The nanobody covered a patch of β-strands on a DUF4878 domain-containing protein from a Poribacteria bacterium, together with an adjoining loop and the edge of a helix. On this surface, acidic side chains lay among hydrophobic ones.

Target sequence: MKPRYAILTILLLVACLNRNTPQAVTEDFIYNYYKLANQEAALQLTSGLATEMLEAEIGRLQEVRAPGDPAPEMPKMEYKQTGKETSSEVENVTHVLFNYQLTIKNRGGKTTHTRKVVITTENIDGQWKVVNFDEY

Starting nanobody (VHH) sequence: QVQLVESGGGLVQAGGSLRLSCAASGYVNSILTMGWYRQAPGKERELVAGISFSSGTSYYADSVKGRFTISRDNAKNTVYLQMNSLKPEDTAVYYCAALARSENASRYWGQGTQVTVSS

Here is the predicted structure of the unmutated complex.
């Protein structure tokens, strides 16, 4: 392989490992927030409105949980990306939106509910962040 | 659908100030950004200022930095453009614009408001 092709191959490998992309940040957010129900870890991936929403949620959870209470049983959660859209206002503002379907099973898996969520990402000072998420 | 209504344009002397307002209605929870574009006679429409509704980040064209300030009132779904130290070259029709996330991202425009800066 000539050196020019080796350089291209290395760039593709680095792109696959790069977690500072709209896709990667969204995957990390949905895994932490929806799959693991880990609001604190998800918070690290957010900015703007999404941060405000998670901070409020964390505050509410701290009010209802006493120290030593058992952790609530987590519902089974599965998710599937159903779409992606890129929207730009100008050269400096780009939003990348990801549509997901969530499948939620209650305890024992006897009841299945579906929800749709739109995850909105924006580049803020060189970092892709989840800036909003809406369920519908 | 998002609807945008501008106000606040008019005639002003060079060095003066105007405040434009743009009220959004309809599916306002879908708004990603709002901002202002302008178009002078014989020129292309150009961005003046914008604000991200999700992050609060503001953006300005170089020609207006330090003179114009964009802000928003979240309770009223309204953005404002405070235009200070106006120059004759700021004369244009100013359009409010919104980028919204619906099933497909869509750009919406207001009707435009005339700003005229006299020498």
């Amino acid at each position: 392989m000539k050196p020019r092709y080796a350089i291209l191959t290395i760039l593709l490998l680095v792109a696959c490992l790069n977690r500072n992309t709209p896709q990667a940040v969204t995957e990390d957010f949905i895994y932490n927030y929806y799959k693991l129900a880990n609001q604190e870890a998800a918070l690290q991936l957010t900015s703007g409105l999404a941060t405000e929403m998670l901070e409020a949620e964390i505050g509410r959870l701290q009010e209802v949980r006493a120290p030593g209470d058992p952790a609530p049983e987590m519902p089974k959660m599965e998710y599937k990306q159903t779409g992606k859209e890129t929207s730009s206002e100008v050269e400096n503002v780009t939003h990348v939106l990801f549509n997901y379907q969530l499948t939620i099973k209650n305890r024992g898996g006897k009841t299945t509910h579906t929800r749709k969520v739109v995850i909105t990402t924006e580049n803020i000072d060189g970092q892709w962040k989840v800036v909003n998420f809406d369920e519908y | 659908q998002v609807q945008l209504v501008e106000s606040g344009g008019g005639l002003v002397q060079a060095g003066g100030s105007l405040r434009l307002s743009c009220a959004a209605s309809g599916y306002v929870n879908s708004i990603l950004t709002m901002g202002w574009y302008r178009q002078a006679p014989g020129k292309e429409r150009e961005l003046v200022a914008g604000i991200s509704f999700s992050s609060g980040t503001s953006y300005y064209a170089d020609s207006v930095k330090g003179r114009f300030t964009i802000s928003r009132d979240n309770a009223k779904n309204t953005v404002y453009l405070q235009m200070n130290s106006l120059k004759p070259e700021d004369t244009a029709v100013y359009y409010c614009a919104a980028l919204a996330r619906s099933e497909n991202a869509s750009r919406y425009w207001g009707q435009g408001t005339q700003v005229t800066v006299s020498s």

The structures and binding effects described here came from a prediction model, so they are plausible estimates and were never measured. Residues are numbered sequentially along each chain, without an antibody numbering scheme. Each variant was made from the best design up to that point, called the template, and compared with it.

In the starting model, the binder's T33, Y37 and R107 converged on E89 in the target's loop, while S52 and S55 of CDR2 hydrogen-bonded to target E122. Binder L32 rested against target H95, and R101 of CDR3 formed a salt bridge with target D134.

## Variant 1: T33G/T57Q/L99I

This variant altered each of the CDRs. T33 in CDR1 had lain against target E89 and hydrogen-bonded to it, whereas T57 in CDR2 only grazed target E122, and L99 in CDR3 only grazed target S87, S88 and E89. Predicted binding was much weaker, and the starting design remained the template.

The model could not place the variant with confidence, so its contacts were unknown. Glycine removes the threonine hydroxyl and loosens the backbone, which may have contributed, but the three mutations could not be judged separately.

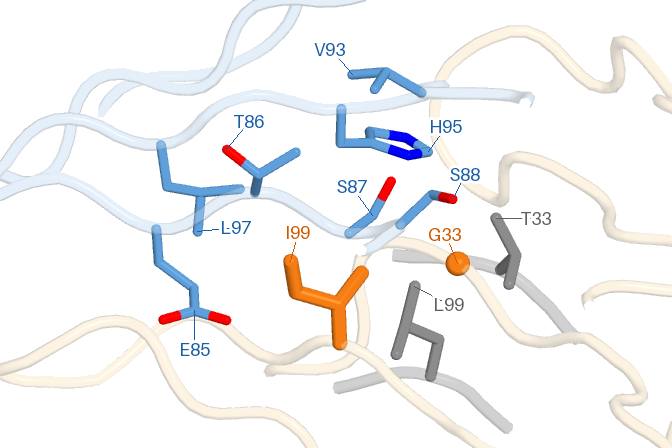
Close-up of L99I and T33G near target S87, S88, H95 and L97, with old side chains in gray, new ones in orange and target residues in blue. Only one of the repeated predictions is pictured each time, with dashes for its possible hydrogen bonds; some don't hold up in repeat predictions, and the text doesn't count them.

## Variant 2: R107I

Isoleucine replaced the CDR3 arginine that formed a salt bridge with target E89. The variant was a poorer predicted binder and was dropped. No reliable pose emerged, but the likely cost was the positive charge, since a hydrocarbon side chain cannot pair with a carboxylate.

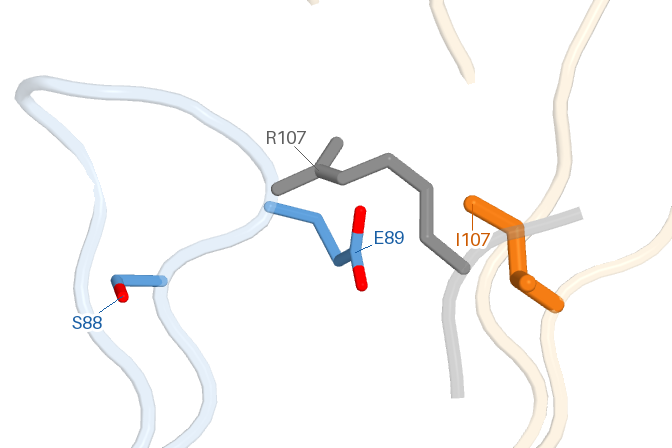
R107I beside target S88 and E89.

## Variant 3: L32F

In CDR1, the leucine resting against target H95 became phenylalanine. This variant came out far behind in the prediction, and the template was unchanged. Its position on the target was uncertain. Both residues are hydrophobic, so the larger, more rigid ring may have fitted poorly against the strands.

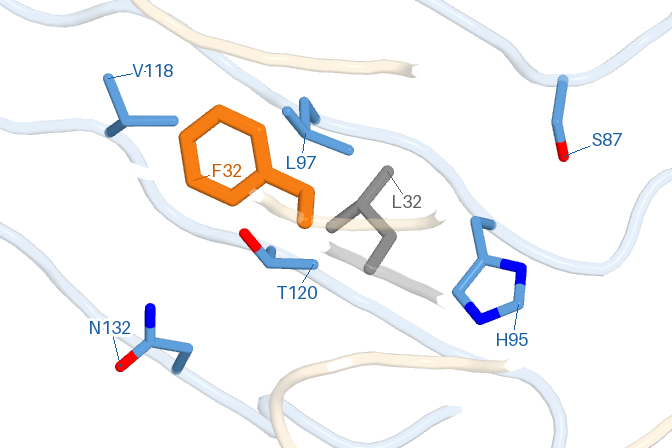
L32F with target H95, L97, V118 and T120.

## Variant 4: T33I

Binder T33, a hydrogen-bonding partner of target E89, was changed alone to isoleucine. Predicted binding was much weaker, so threonine stayed. The model found no convincing placement. Isoleucine keeps threonine's β-branching but is larger and has no hydroxyl, which suggests that small size, polarity or both mattered next to the glutamate.

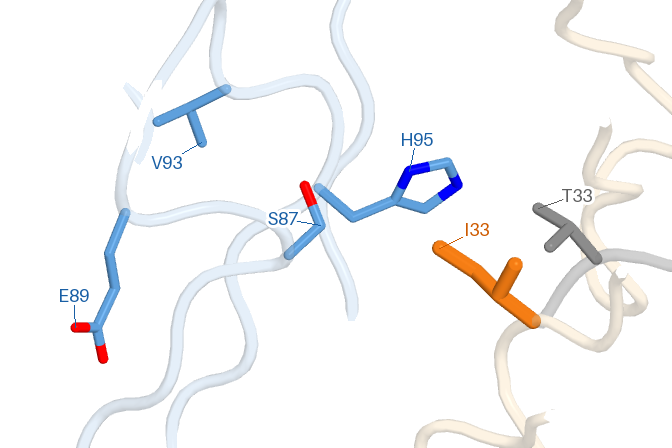
T33I near target S87, E89, V93 and H95.

## Variant 5: L32K

Lysine took the place of binder L32, the hydrophobic neighbour of target H95. The result was a much poorer predicted binder and was not kept. With no dependable pose, the reason could only be inferred: lysine lacks leucine's compact branched shape, and its charge is costly to shield from water.

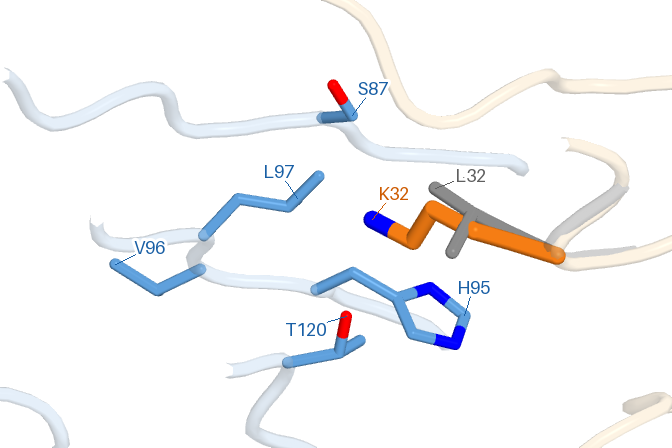
L32K, with the variant laid onto the template's pose, near target H95, L97 and T120.

## Variant 6: T33K

The binder threonine that hydrogen-bonded to target E89 became lysine. The variant fell behind the template in the prediction and was set aside. Its binding mode was unresolved. Lysine can in principle pair with glutamate, but it was probably too long for a spot from which threonine already reached that residue.

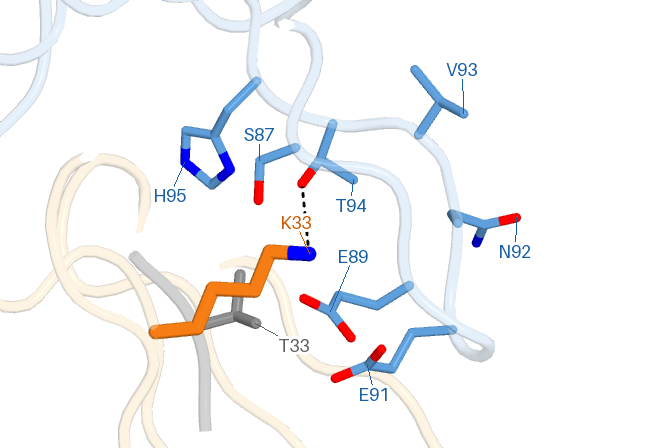
T33K with target E89, E91, V93 and H95.

## Variant 7: S52G

This mutation removed the side chain of S52 in CDR2, which had hydrogen-bonded to target E122. Predicted binding was weaker, and the serine was retained. The complex was too uncertain to show new contacts. Loss of the hydroxyl, added flexibility in CDR2 or both could account for the decline.

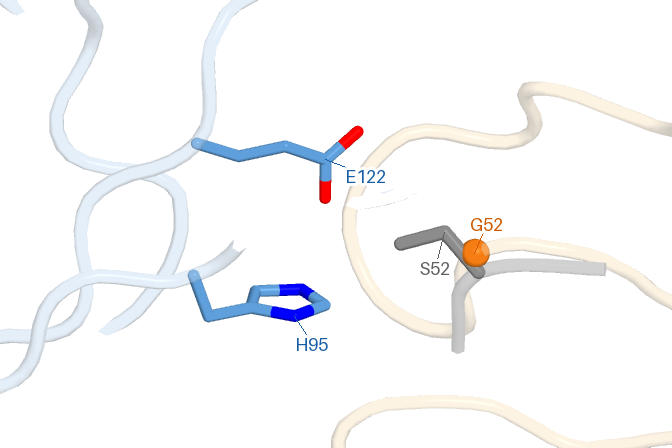
S52G beside target H95 and E122.

## Variant 8: S55E

Binder S55, which also hydrogen-bonded to target E122, was changed to glutamate. The prediction put this variant far behind, and it was discarded. No trustworthy pose was found. Replacing a hydrogen-bond donor with a longer, negatively charged side chain probably turned the attraction to target E122 into repulsion.

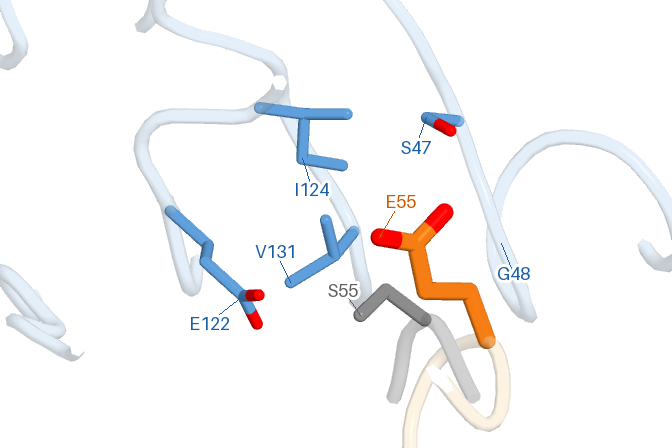
S55E, with the variant laid onto the template's pose, near target E122, I124 and V131.

## Variant 9: R107K

Lysine replaced binder R107, the salt-bridge partner of target E89. Predicted binding was essentially unchanged, and the template kept its arginine.

K107 made the same salt bridge, and binder L32 picked up a contact with target L97. Taken with R107I, this suggested that position 107 needed a positive charge and that either basic side chain could supply it.

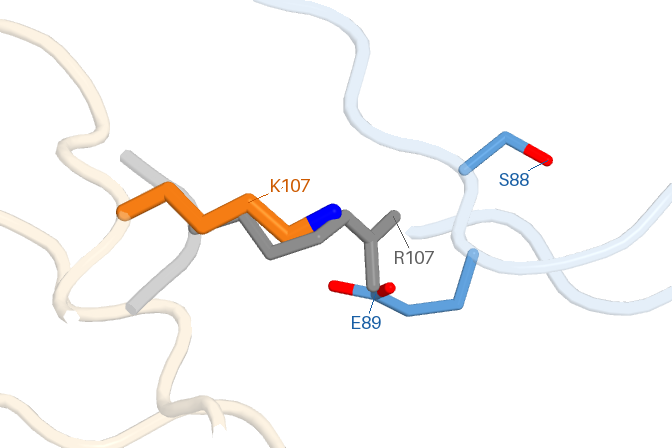
R107K next to target S88 and E89.

## Variant 10: L32I/Y59N/L99F

Before these mutations, binder L32 touched target H95, Y59 in CDR2 lay against target N92 and V93, and L99 in CDR3 skimmed target S87, S88 and E89. The combination was a poorer predicted binder, and none of it was carried forward.

The model did not settle on a pose. Asparagine offers the target loop much less surface than tyrosine does, but the altered branching at 32 or the added bulk at 99 could equally have been responsible.

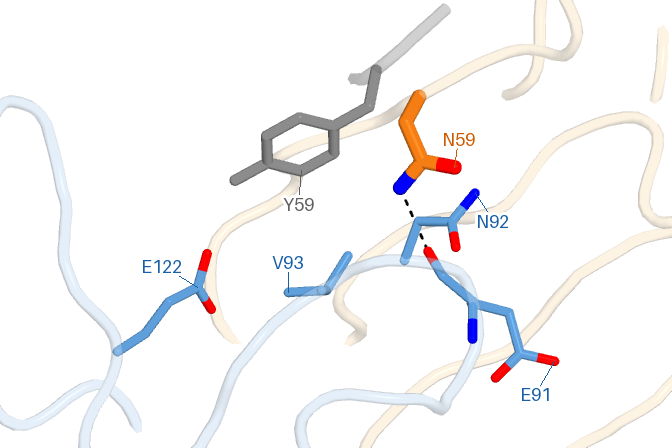
Y59N near target E91, N92, V93 and E122.

## Variant 11: Y59I

Binder Y59, which lay along target N92 and V93, was changed alone to isoleucine. Predicted binding was weaker, leaving the template as it was. The variant could not be positioned reliably. Hydrophobicity alone was apparently not enough here, and the loop may have favored tyrosine's flat ring, its reach or its hydroxyl.

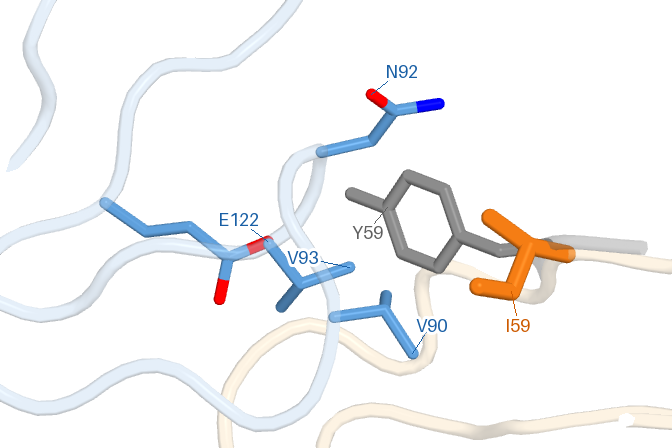
Y59I with target V90, N92, V93 and E122.

## Variant 12: N29R

Arginine replaced N29, a CDR1 residue with no consistent contact with the target. The variant came out ahead in the prediction and became the template.

R29 formed a salt bridge with target D134. Its length and positive charge probably let it engage an acidic residue that asparagine had left unused, without sacrificing an existing contact.

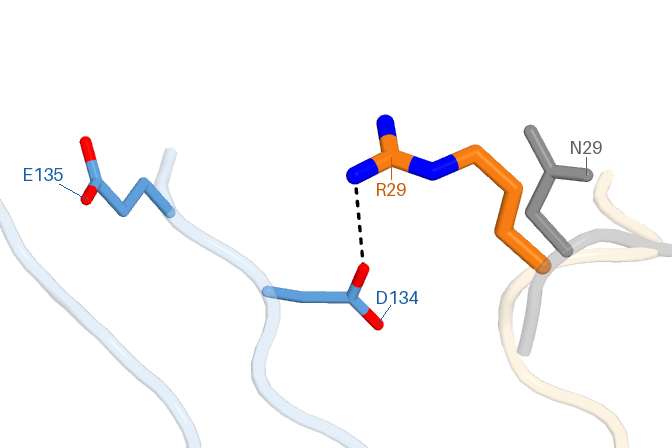
N29R beside target D134 and E135.

## Variant 13: S58T/R101Q/N104T

In the N29R template, neither S58 in CDR2 nor N104 in CDR3 touched the target consistently. Binder R101 lay against target L97 and V118 and formed a salt bridge with D134. Predicted binding was much stronger, and all three mutations joined N29R in the template.

The nanobody shifted on the target. Its Q101 contacted target V118 and N132 and hydrogen-bonded to T120. Binder T58 made a backbone hydrogen bond with target N92, while T104 only brushed target E85 and L97. Binder R29 gained contacts with L49 and M53 in the target's helix, plus a backbone hydrogen bond with target N132. In exchange, binder S54 lost its backbone hydrogen bond with target L49, and binder Y59 lost its contacts with target E89 and V93.

One reading is that, with R29 available to pair with target D134, a shorter neutral residue at 101 let the binder sit more favorably on the strands. No variant isolated any of these mutations, so the gain belonged to the set.

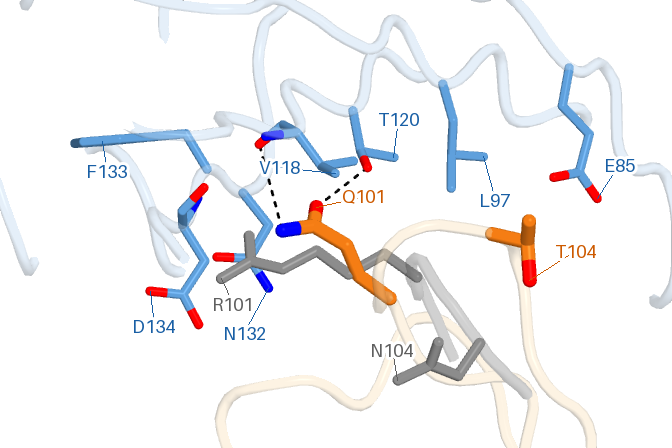
R101Q and N104T, with the old binder laid onto the new pose, near target E85, L97, V118, T120, N132 and D134.

## Variant 14: A105F

Phenylalanine replaced A105 in CDR3, which had touched target L97 and made a backbone hydrogen bond with target E85. This was a better predicted binder and was adopted as the template.

F105 spread across target E85, T86, S87, H95 and L97. The backbone hydrogen bond was no longer seen, but binder T104 now hydrogen-bonded to target E85. The ring probably helped by covering strand surface that a methyl group could not reach.

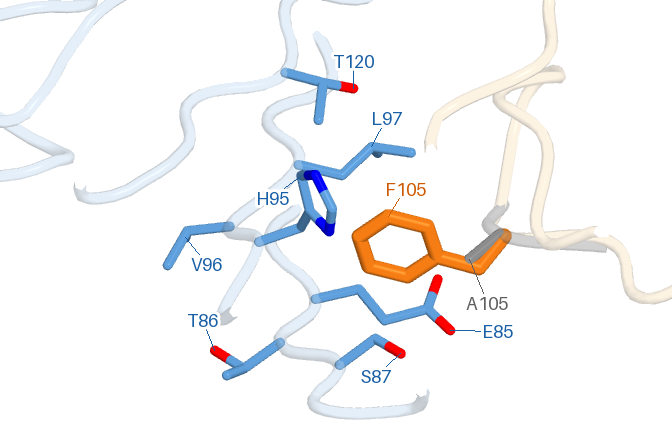
A105F with target E85, T86, S87, H95 and L97.

## Variant 15: L32F

L32F was made again, now in a template where the leucine touched both H95 and T120 of the target. The variant came out behind in the prediction, and leucine was kept.

This time the contacts could be read. F32 retained target H95 and T120 and also reached V131 and N132. However, binder R29 lost its contact with target M53, its backbone hydrogen bond with N132 and its hydrogen bond to the backbone of F133. The larger ring seemed to gain its contacts at the expense of R29, in keeping with the poor fit inferred for variant 3.

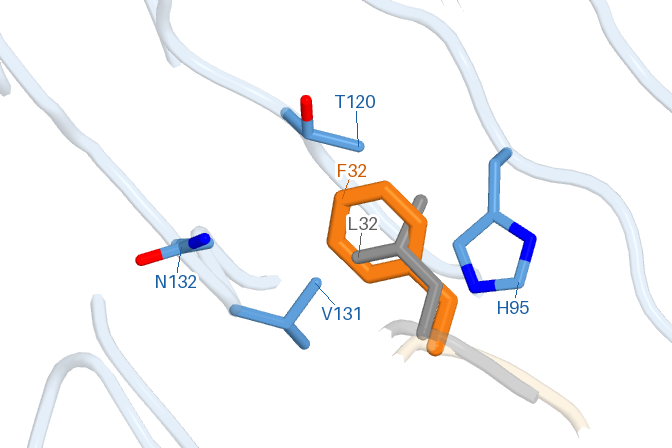
L32F near target H95, T120, V131 and N132.

## The best design

The best design overall was variant 14, carrying N29R/S58T/R101Q/N104T/A105F. Its predicted binding was much stronger than that of the starting nanobody, and its interface was modelled with confidence.

Final sequence: QVQLVESGGGLVQAGGSLRLSCAASGYVRSILTMGWYRQAPGKERELVAGISFSSGTTYYADSVKGRFTISRDNAKNTVYLQMNSLKPEDTAVYYCAALAQSETFSRYWGQGTQVTVSS

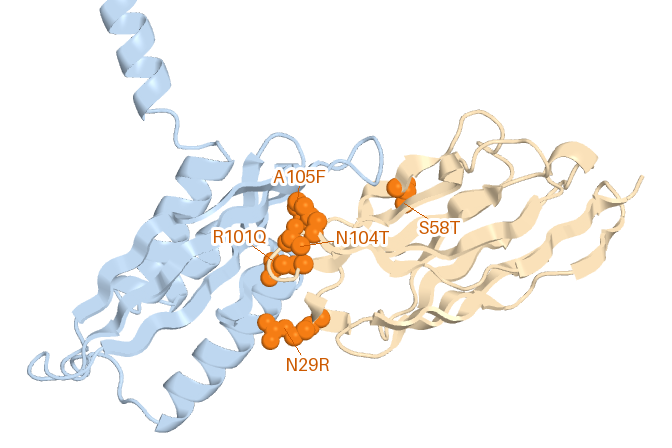
The whole final complex, with the target in pale blue, the binder in pale orange and the side chains that differ from the start as orange spheres.

## What the target wants from a binder

The predictions favored suitable partners for the target's acidic residues. Arginine at binder position 29 paired with target D134 and also reached the helix, and either arginine or lysine at 107 paired with target E89. Target E122 was met by small hydroxyl side chains, the binder's S52, S54 and S55.

On the strands, the predictions favored leucine at binder position 32, against target H95 and T120, and phenylalanine at 105, over target H95 and L97. The binder's polar T58, Q101 and T104 were favored as a group, ending up hydrogen-bonded to target N92, T120 and E85 respectively. Along the target loop, threonine at binder position 33 and tyrosine at 59 outperformed their replacements in the starting design. Both finished against target V90, and T33 no longer showed its hydrogen bond to E89.

The changes to avoid, by these predictions, were a ring or a positive charge at binder position 32, a larger side chain at 33, loss of the hydroxyl at 52, an acid at 55, loss of the tyrosine at 59 and loss of the charge at 107. The single mutations that strengthened predicted binding, at 29 and 105, put a larger, chemically matched side chain where the old one had made little contact.